# Side-chain substitutions in a minibinder against a LuxR-family regulator

A phenylalanine projecting from a helix marked the binding site on this target, a bacterial regulatory protein of the LuxR family from Enterobacterales. The binder was a helical minibinder of 89 residues.

Target sequence, possibly a single domain of the protein: MKPFYINNLPAYYRLFPKLSKREIEILSMSCAGLDRNEIAIELNISVHTVNNHFNNAVTKYELKSLCKLKALFYFVINESRANSADGLSE

Starting binder sequence: PNLEKMSVVEIFALMQRDPSYAAEVLRFADRIKNSDREDMAVILAIIAASILFPSREKRLEYLDILLYEEDGLDELIRIVSKKAEKVNQ

Folding the sequences together gives this model.
Amino acid sequence: MKPFYINNLPAYYRLFPKLSKREIEILSMSCAGLDRNEIAIELNISVHTVNNHFNNAVTKYELKSLCKLKALFYFVINESRANSADGLSE
Amino acid sequence: PNLEKMSVVEIFALMQRDPSYAAEVLRFADRIKNSDREDMAVILAIIAASILFPSREKRLEYLDILLYEEDGLDELIRIVSKKAEKVNQ
């Protein structure tokens, strides 16, 4: 099954207004299972730049770690999908 | 099911089909939480909570505990494990 996050990046921009487009891309790739080297290759940037993006994103949510940011990312997207499927909830 | 060999997506699907697996998933998360797989433990705890607690308000409360409380992962595993054991009764 294709990771849902990669296919719907524009919808993610609305869900995460604190995050830049680049930060959302990198988070989506990380949640799809790509490591930092693979992300760097895919985006044609350095691993250092990838790490800076992760650190900036973690700081924007005042979190202590990337793993907590990934849990937040999963949670928000899954809640958004559940709300859309119901059609009754806001 | 051999959780050691399953992805997060596969484990989530397993619990969606049969919530009684949540107790085993939480024991697995507790086992790996102090390892290089802490990220998996964190995700498994919150998705188990999402399956076992239908109230959105409760799910948001447990997310907040996980993200911002000291020892939030330990606390969440404890809370959700109690719920999971009731499901298996």

All structures and effects described here came from calculation, and none was measured in the laboratory.

In the starting model, that phenylalanine, target F75, was surrounded by binder I46 from helix 3 and R59, L60 and L63 from helix 4. Helix 3 also covered target C67 and Y74, while helix 4 reached target L63, K68 and L72. Salt bridges joined binder D39 to target K70, and binder R56 and R59 to target E79. Each mutant was compared with the working design, the best sequence up to that point.

## 1. R59F, L60F and L66W

Together, R59F, L60F and L66W gave a large predicted loss. Binder R59 and L60 had rested against target F75, with R59 also pairing with target E79, and L66 had made a backbone hydrogen bond to target K68. The mutant could not be placed reliably, so lost charge pairing and aromatic crowding were only plausible causes.

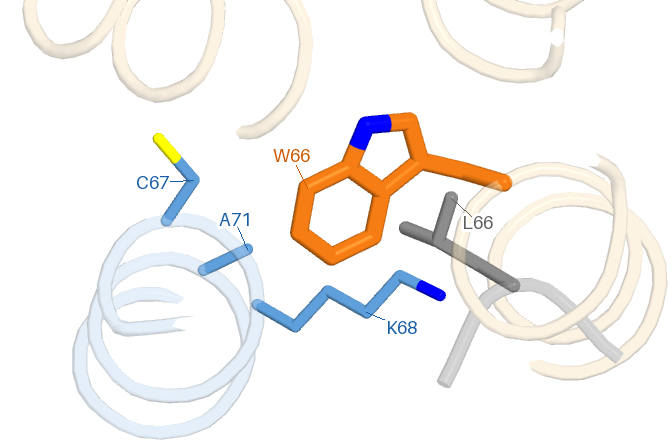
Binder L66W near target C67, K68 and A71, with the old side chain in gray, the new one in orange and target residues in blue. The close-ups each come from a single predicted structure, whose polar contacts are dashed; the discussion ignores those that don't recur across predictions.

## 2. D39F, R59N and L67Y

The calculation strongly disfavored D39F, R59N and L67Y. They removed the binder's charges at two salt bridges, to target K70 and E79, and enlarged a leucine that had nestled among target L63, K68 and L72. No dependable pose emerged to show which mattered most.

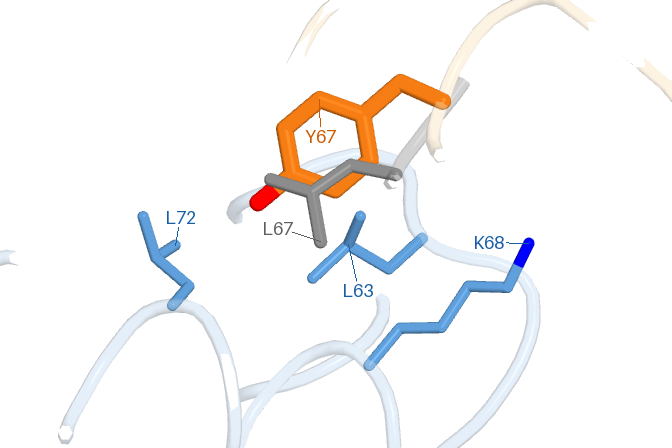
Binder L67Y, laid onto the earlier design's pose, beside target L63, K68 and L72.

## 3. I43F, R59L and L67Y

With I43F, R59L and L67Y, the modelled interaction became much weaker. Binder I43 had lain against target Y74. Rings at positions 43 and 67 may have been too bulky, and leucine at 59 could not form a salt bridge with target E79, but the new geometry was uncertain.

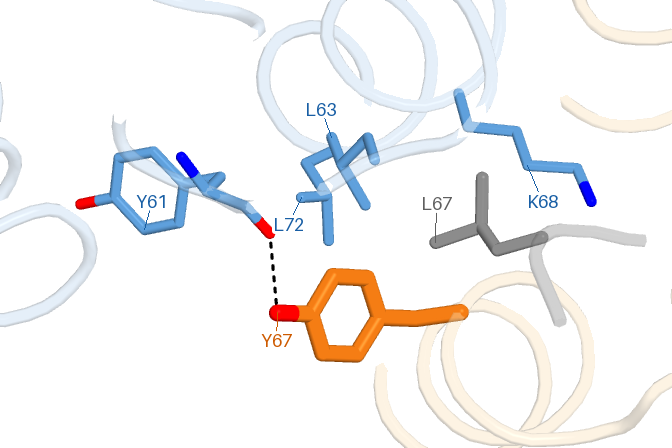
Binder L67Y with target Y61, L63, K68 and L72.

## 4. L66F

L66F alone produced a predicted loss. The binder leucine's hydrogen bond to target K68 involved the backbone, so phenylalanine could in principle have kept it. With the mutant's placement unclear, the contacts did not explain the result.

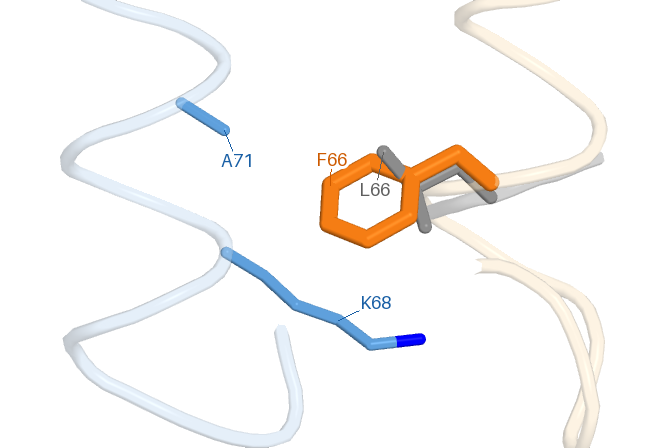
Binder L66F beside target K68 and A71.

## 5. Y68V

Y68V weakened the modelled interaction. This helix 4 tyrosine had hydrogen-bonded to the backbone of target Y61 and leaned on target L63. Valine lacks both the hydroxyl and the reach, a likely explanation, although there was no trustworthy pose to check it against.

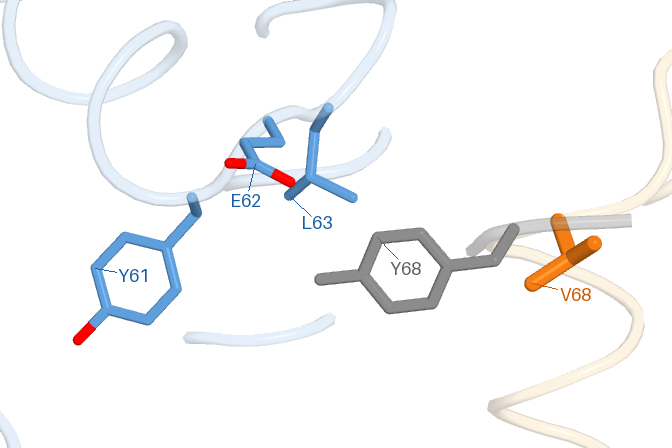
Binder Y68V with target Y61, E62 and L63.

## 6. S50D

A large predicted loss followed S50D in helix 3. The binder serine had only grazed target F75. The mutant's position was unresolved, but a carboxylate would probably have been poorly suited to a spot near that ring and the negative charge of target E79.

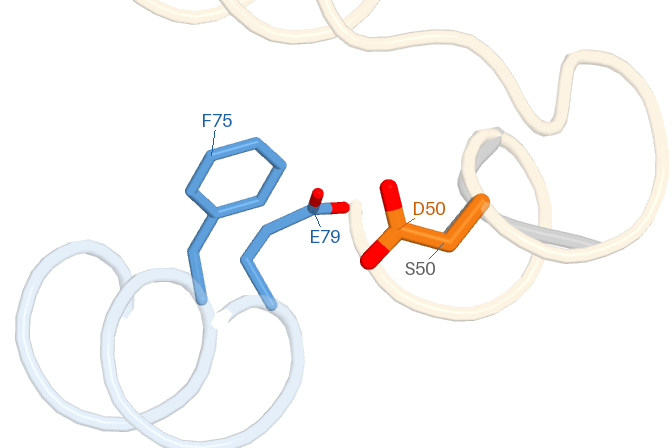
Binder S50D, superimposed on the earlier design's pose, near target F75 and E79.

## 7. R59F, L63V and Y68H

The combination of R59F, L63V and Y68H was heavily disfavored by the calculation. It removed a charged partner of target E79, shortened the binder leucine spanning target L72 and F75, and replaced the tyrosine that reached target Y61. Any of these could have contributed, and the complex was too uncertain to separate them.

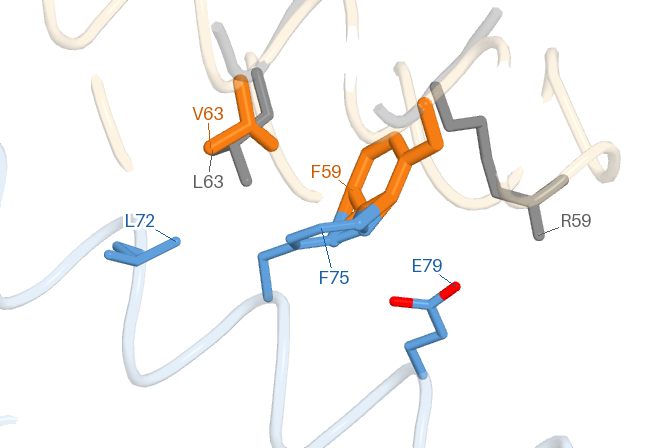
Binder R59F and L63V with target L72, F75 and E79.

## 8. P19K

P19K left the modelled interaction essentially unchanged and was not kept. Neither proline nor lysine at this helix 2 position made a consistent contact with the target, which fitted the neutral result.

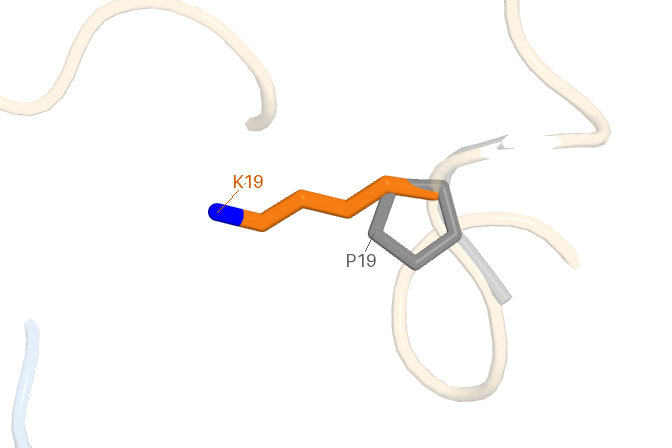
Binder P19K, with no target residue close enough to be drawn.

## 9. L67Q

On its own, L67Q caused a large predicted loss. The binder leucine had sat among target L63, L72 and K68, whose side chains offer plenty of hydrocarbon surface. Burying a polar amide there was probably costly, though the new contacts could not be established.

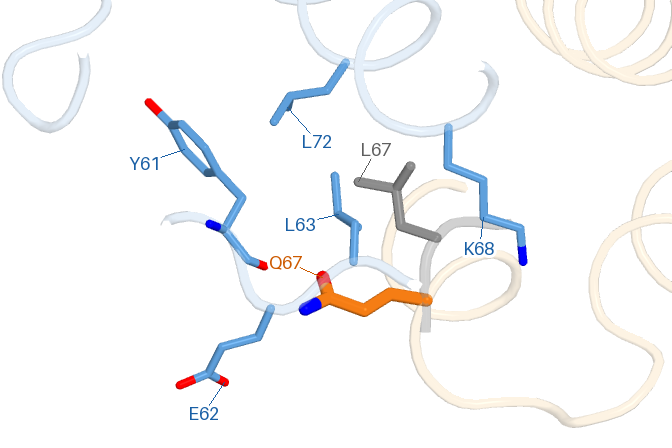
Binder L67Q, laid onto the earlier design's pose, among target Y61, E62, L63, K68 and L72.

## 10. I46L, L60V and L67S

I46L, L60V and L67S made the modelled interaction far weaker. The first two altered binder residues bordering target F75, and the third put a small polar group in place of the leucine facing target L63 and L72. Serine was a reasonable suspect given L67Q, but it was not tested alone and the pose was unreliable.

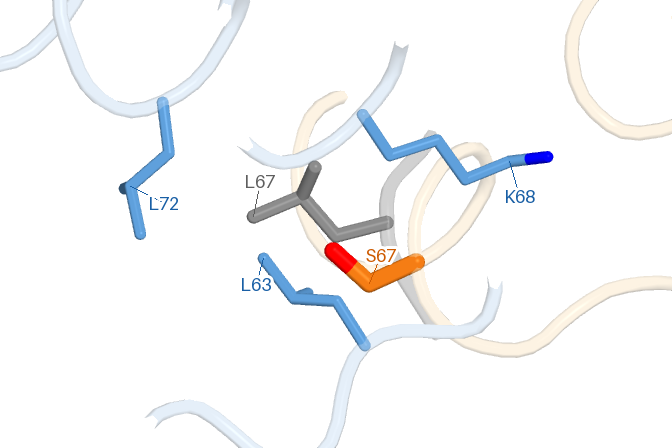
Binder L67S with target L63, K68 and L72.

## 11. L67I

The calculation disfavored L67I, though less severely than L67Q. Isoleucine kept the hydrophobic character facing target L63, K68 and L72 but branched closer to the backbone. This suggested that shape mattered as well as polarity, although the model gave no firm arrangement.

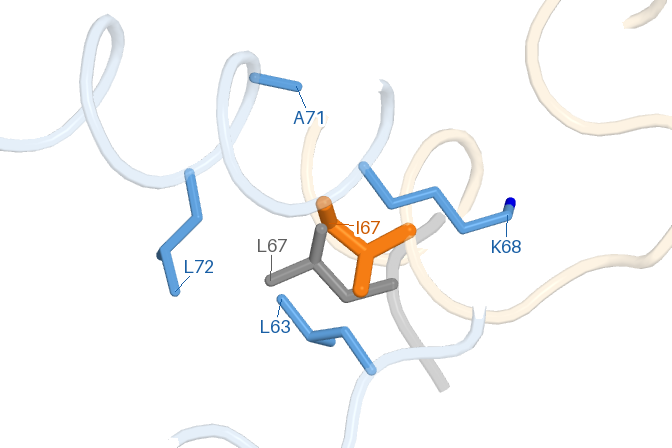
Binder L67I beside target L63, K68, A71 and L72.

## 12. E69Q

E69Q made no appreciable predicted difference and was not carried forward. The glutamate, in a binder loop, had only brushed target K68, and the glutamine held no lasting contact. The charge apparently contributed little.

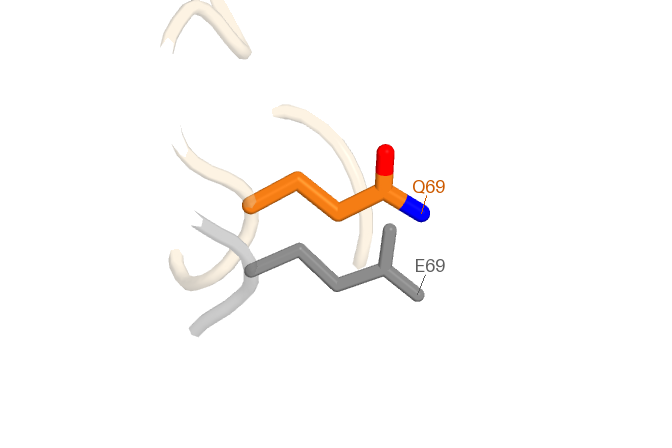
Binder E69Q, with no target residue within drawing distance.

## 13. F12K

F12K in helix 1 was about neutral in the calculation, so the starting sequence remained the working design. A marginal contact with target N78 became a hydrogen bond, but the lysine lay near the like charge of target R81. Elsewhere, binder I46 gained contact with target Y74, and binder L66 with target A71. Binder L67 lost contact with target L63, and binder Y68 lost its hydrogen bond to target Y61. These changes may have cancelled out.

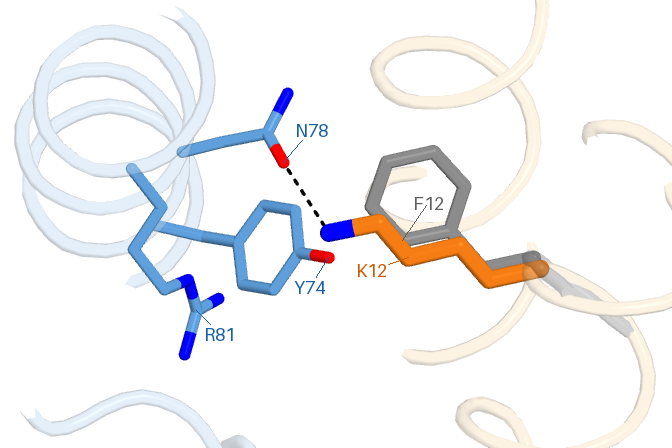
Binder F12K, with the old binder laid onto the new pose, near target Y74, N78 and R81.

## 14. S50T, L66I and E69K

Combining S50T, L66I and E69K led to a predicted loss. Binder S50 had been at the fringe of target F75, while L66 and E69 had adjoined target K68. Two beta-branched residues in helices, or a positive charge near that lysine, might have been responsible, but the mutant could not be positioned with confidence.

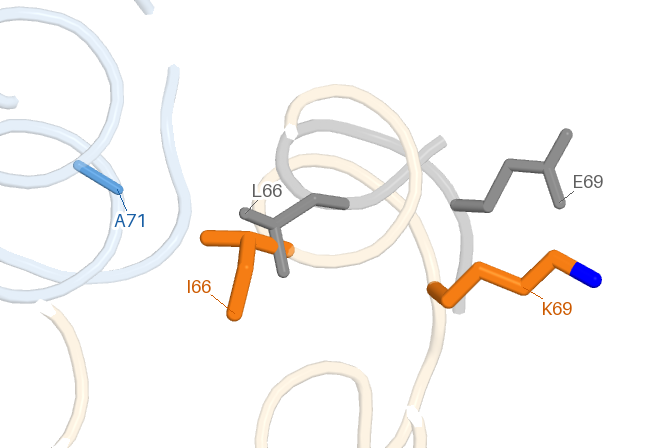
Binder L66I and E69K with target A71.

## 15. V42Y

V42Y brought a large predicted gain, and this mutant became the working design. The helix 3 valine had touched target C67, whereas tyrosine lay against both C67 and K68. Binder L67 also gained a backbone hydrogen bond to target K68. The ring probably covered surface beyond valine's reach and may have helped seat helix 4.

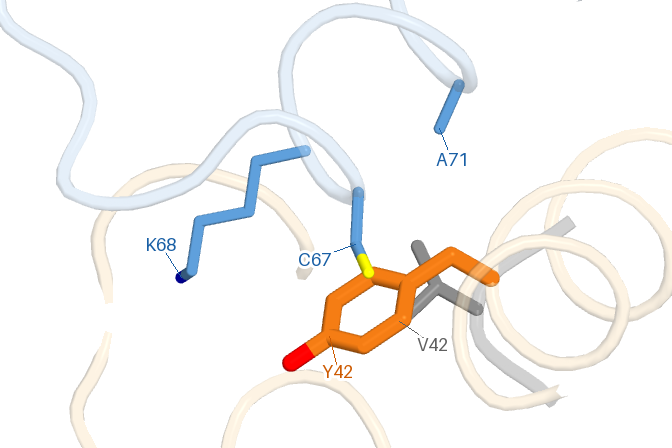
Binder V42Y with target C67, K68 and A71.

## 16. F12I, D39E and S50Q

Adding F12I, D39E and S50Q strengthened the modelled interaction, and all three joined V42Y in the working design. Binder I12 contacted target Y74, where F12 had met target N78. Binder E39 preserved the aspartate's contacts with target C67 and K70, including the salt bridge.

Binder S50 had only skimmed target F75 and E79. Glutamine lay against target F75 and N78 and formed hydrogen bonds to E79 and the F75 backbone. Elsewhere, binder I47 gained contact with target N78, and binder V8 lost contact with target Y74. A long, neutral hydrogen-bond donor plausibly suited this spot better than aspartate had, but no mutant isolated any of the three substitutions.

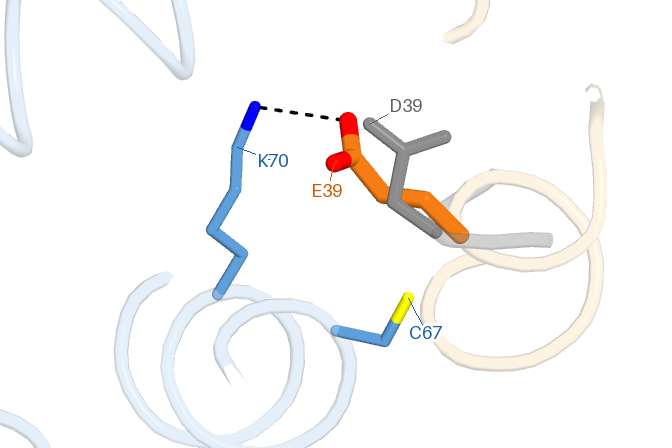
Binder D39E beside target C67 and K70.

## 17. V9N

V9N was favored by the calculation and entered the working design. The helix 1 valine had scarcely reached target Y74. Asparagine rested against that tyrosine and hydrogen-bonded both to it and to the backbone of target C31. Its amide likely satisfied polar groups that valine could not.

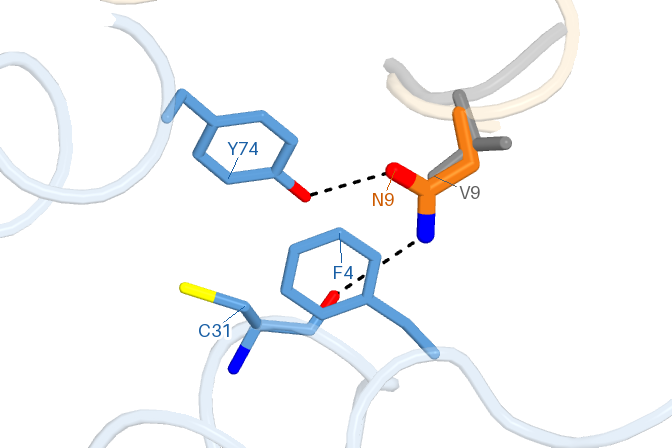
Binder V9N with target F4, C31 and Y74.

## The final design and what the target preferred

The best design overall carried V9N, F12I, D39E, V42Y and S50Q. It showed a large predicted gain over the start, and its interface was modelled with confidence.

Final binder sequence: PNLEKMSVNEIIALMQRDPSYAAEVLRFADRIKNSDREEMAYILAIIAAQILFPSREKRLEYLDILLYEEDGLDELIRIVSKKAEKVNQ

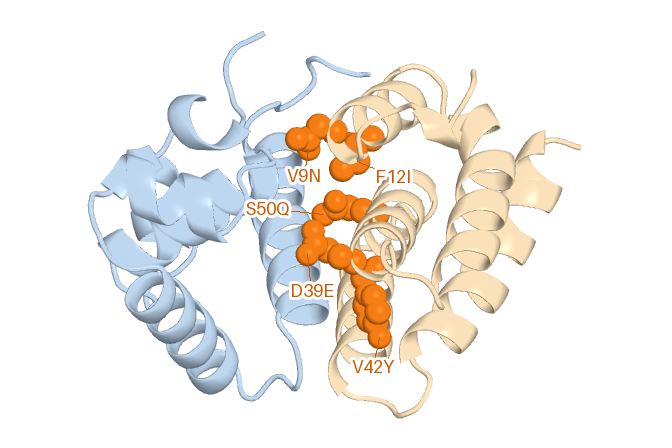
The whole final complex, with the target in pale blue, the binder in pale orange and side chains that differ from the start as orange spheres.

The predictions favored an aliphatic core on binder helices 3 and 4, with I43, I46, I47, L60 and L63 covering target A71, L72, Y74 and F75. Those binder positions were changed only in combinations or not at all, so their individual needs remained open. Single substitutions gave firmer support for leucine at binder positions 66 and 67, tyrosine at 42 against target C67 and K68, and tyrosine at 68 reaching the backbone of target Y61.

Around that core, the calculation preferred matched polar partners, most clearly asparagine at binder position 9 for target C31 and Y74. The favored design also had an acidic residue at 39 for target K70, arginine at 59 for target E79, glutamine at 50 beside target F75 and E79, and isoleucine at 12 against target Y74, though this evidence came from combined substitutions.

The predictions argued against a polar or beta-branched residue at binder position 67, an aromatic ring at 66, valine at 68 and aspartate at 50. Every mutant lacking R59 was also strongly disfavored, always alongside other changes. The substitutions tried alone at binder positions 12, 19 and 69 made little predicted difference.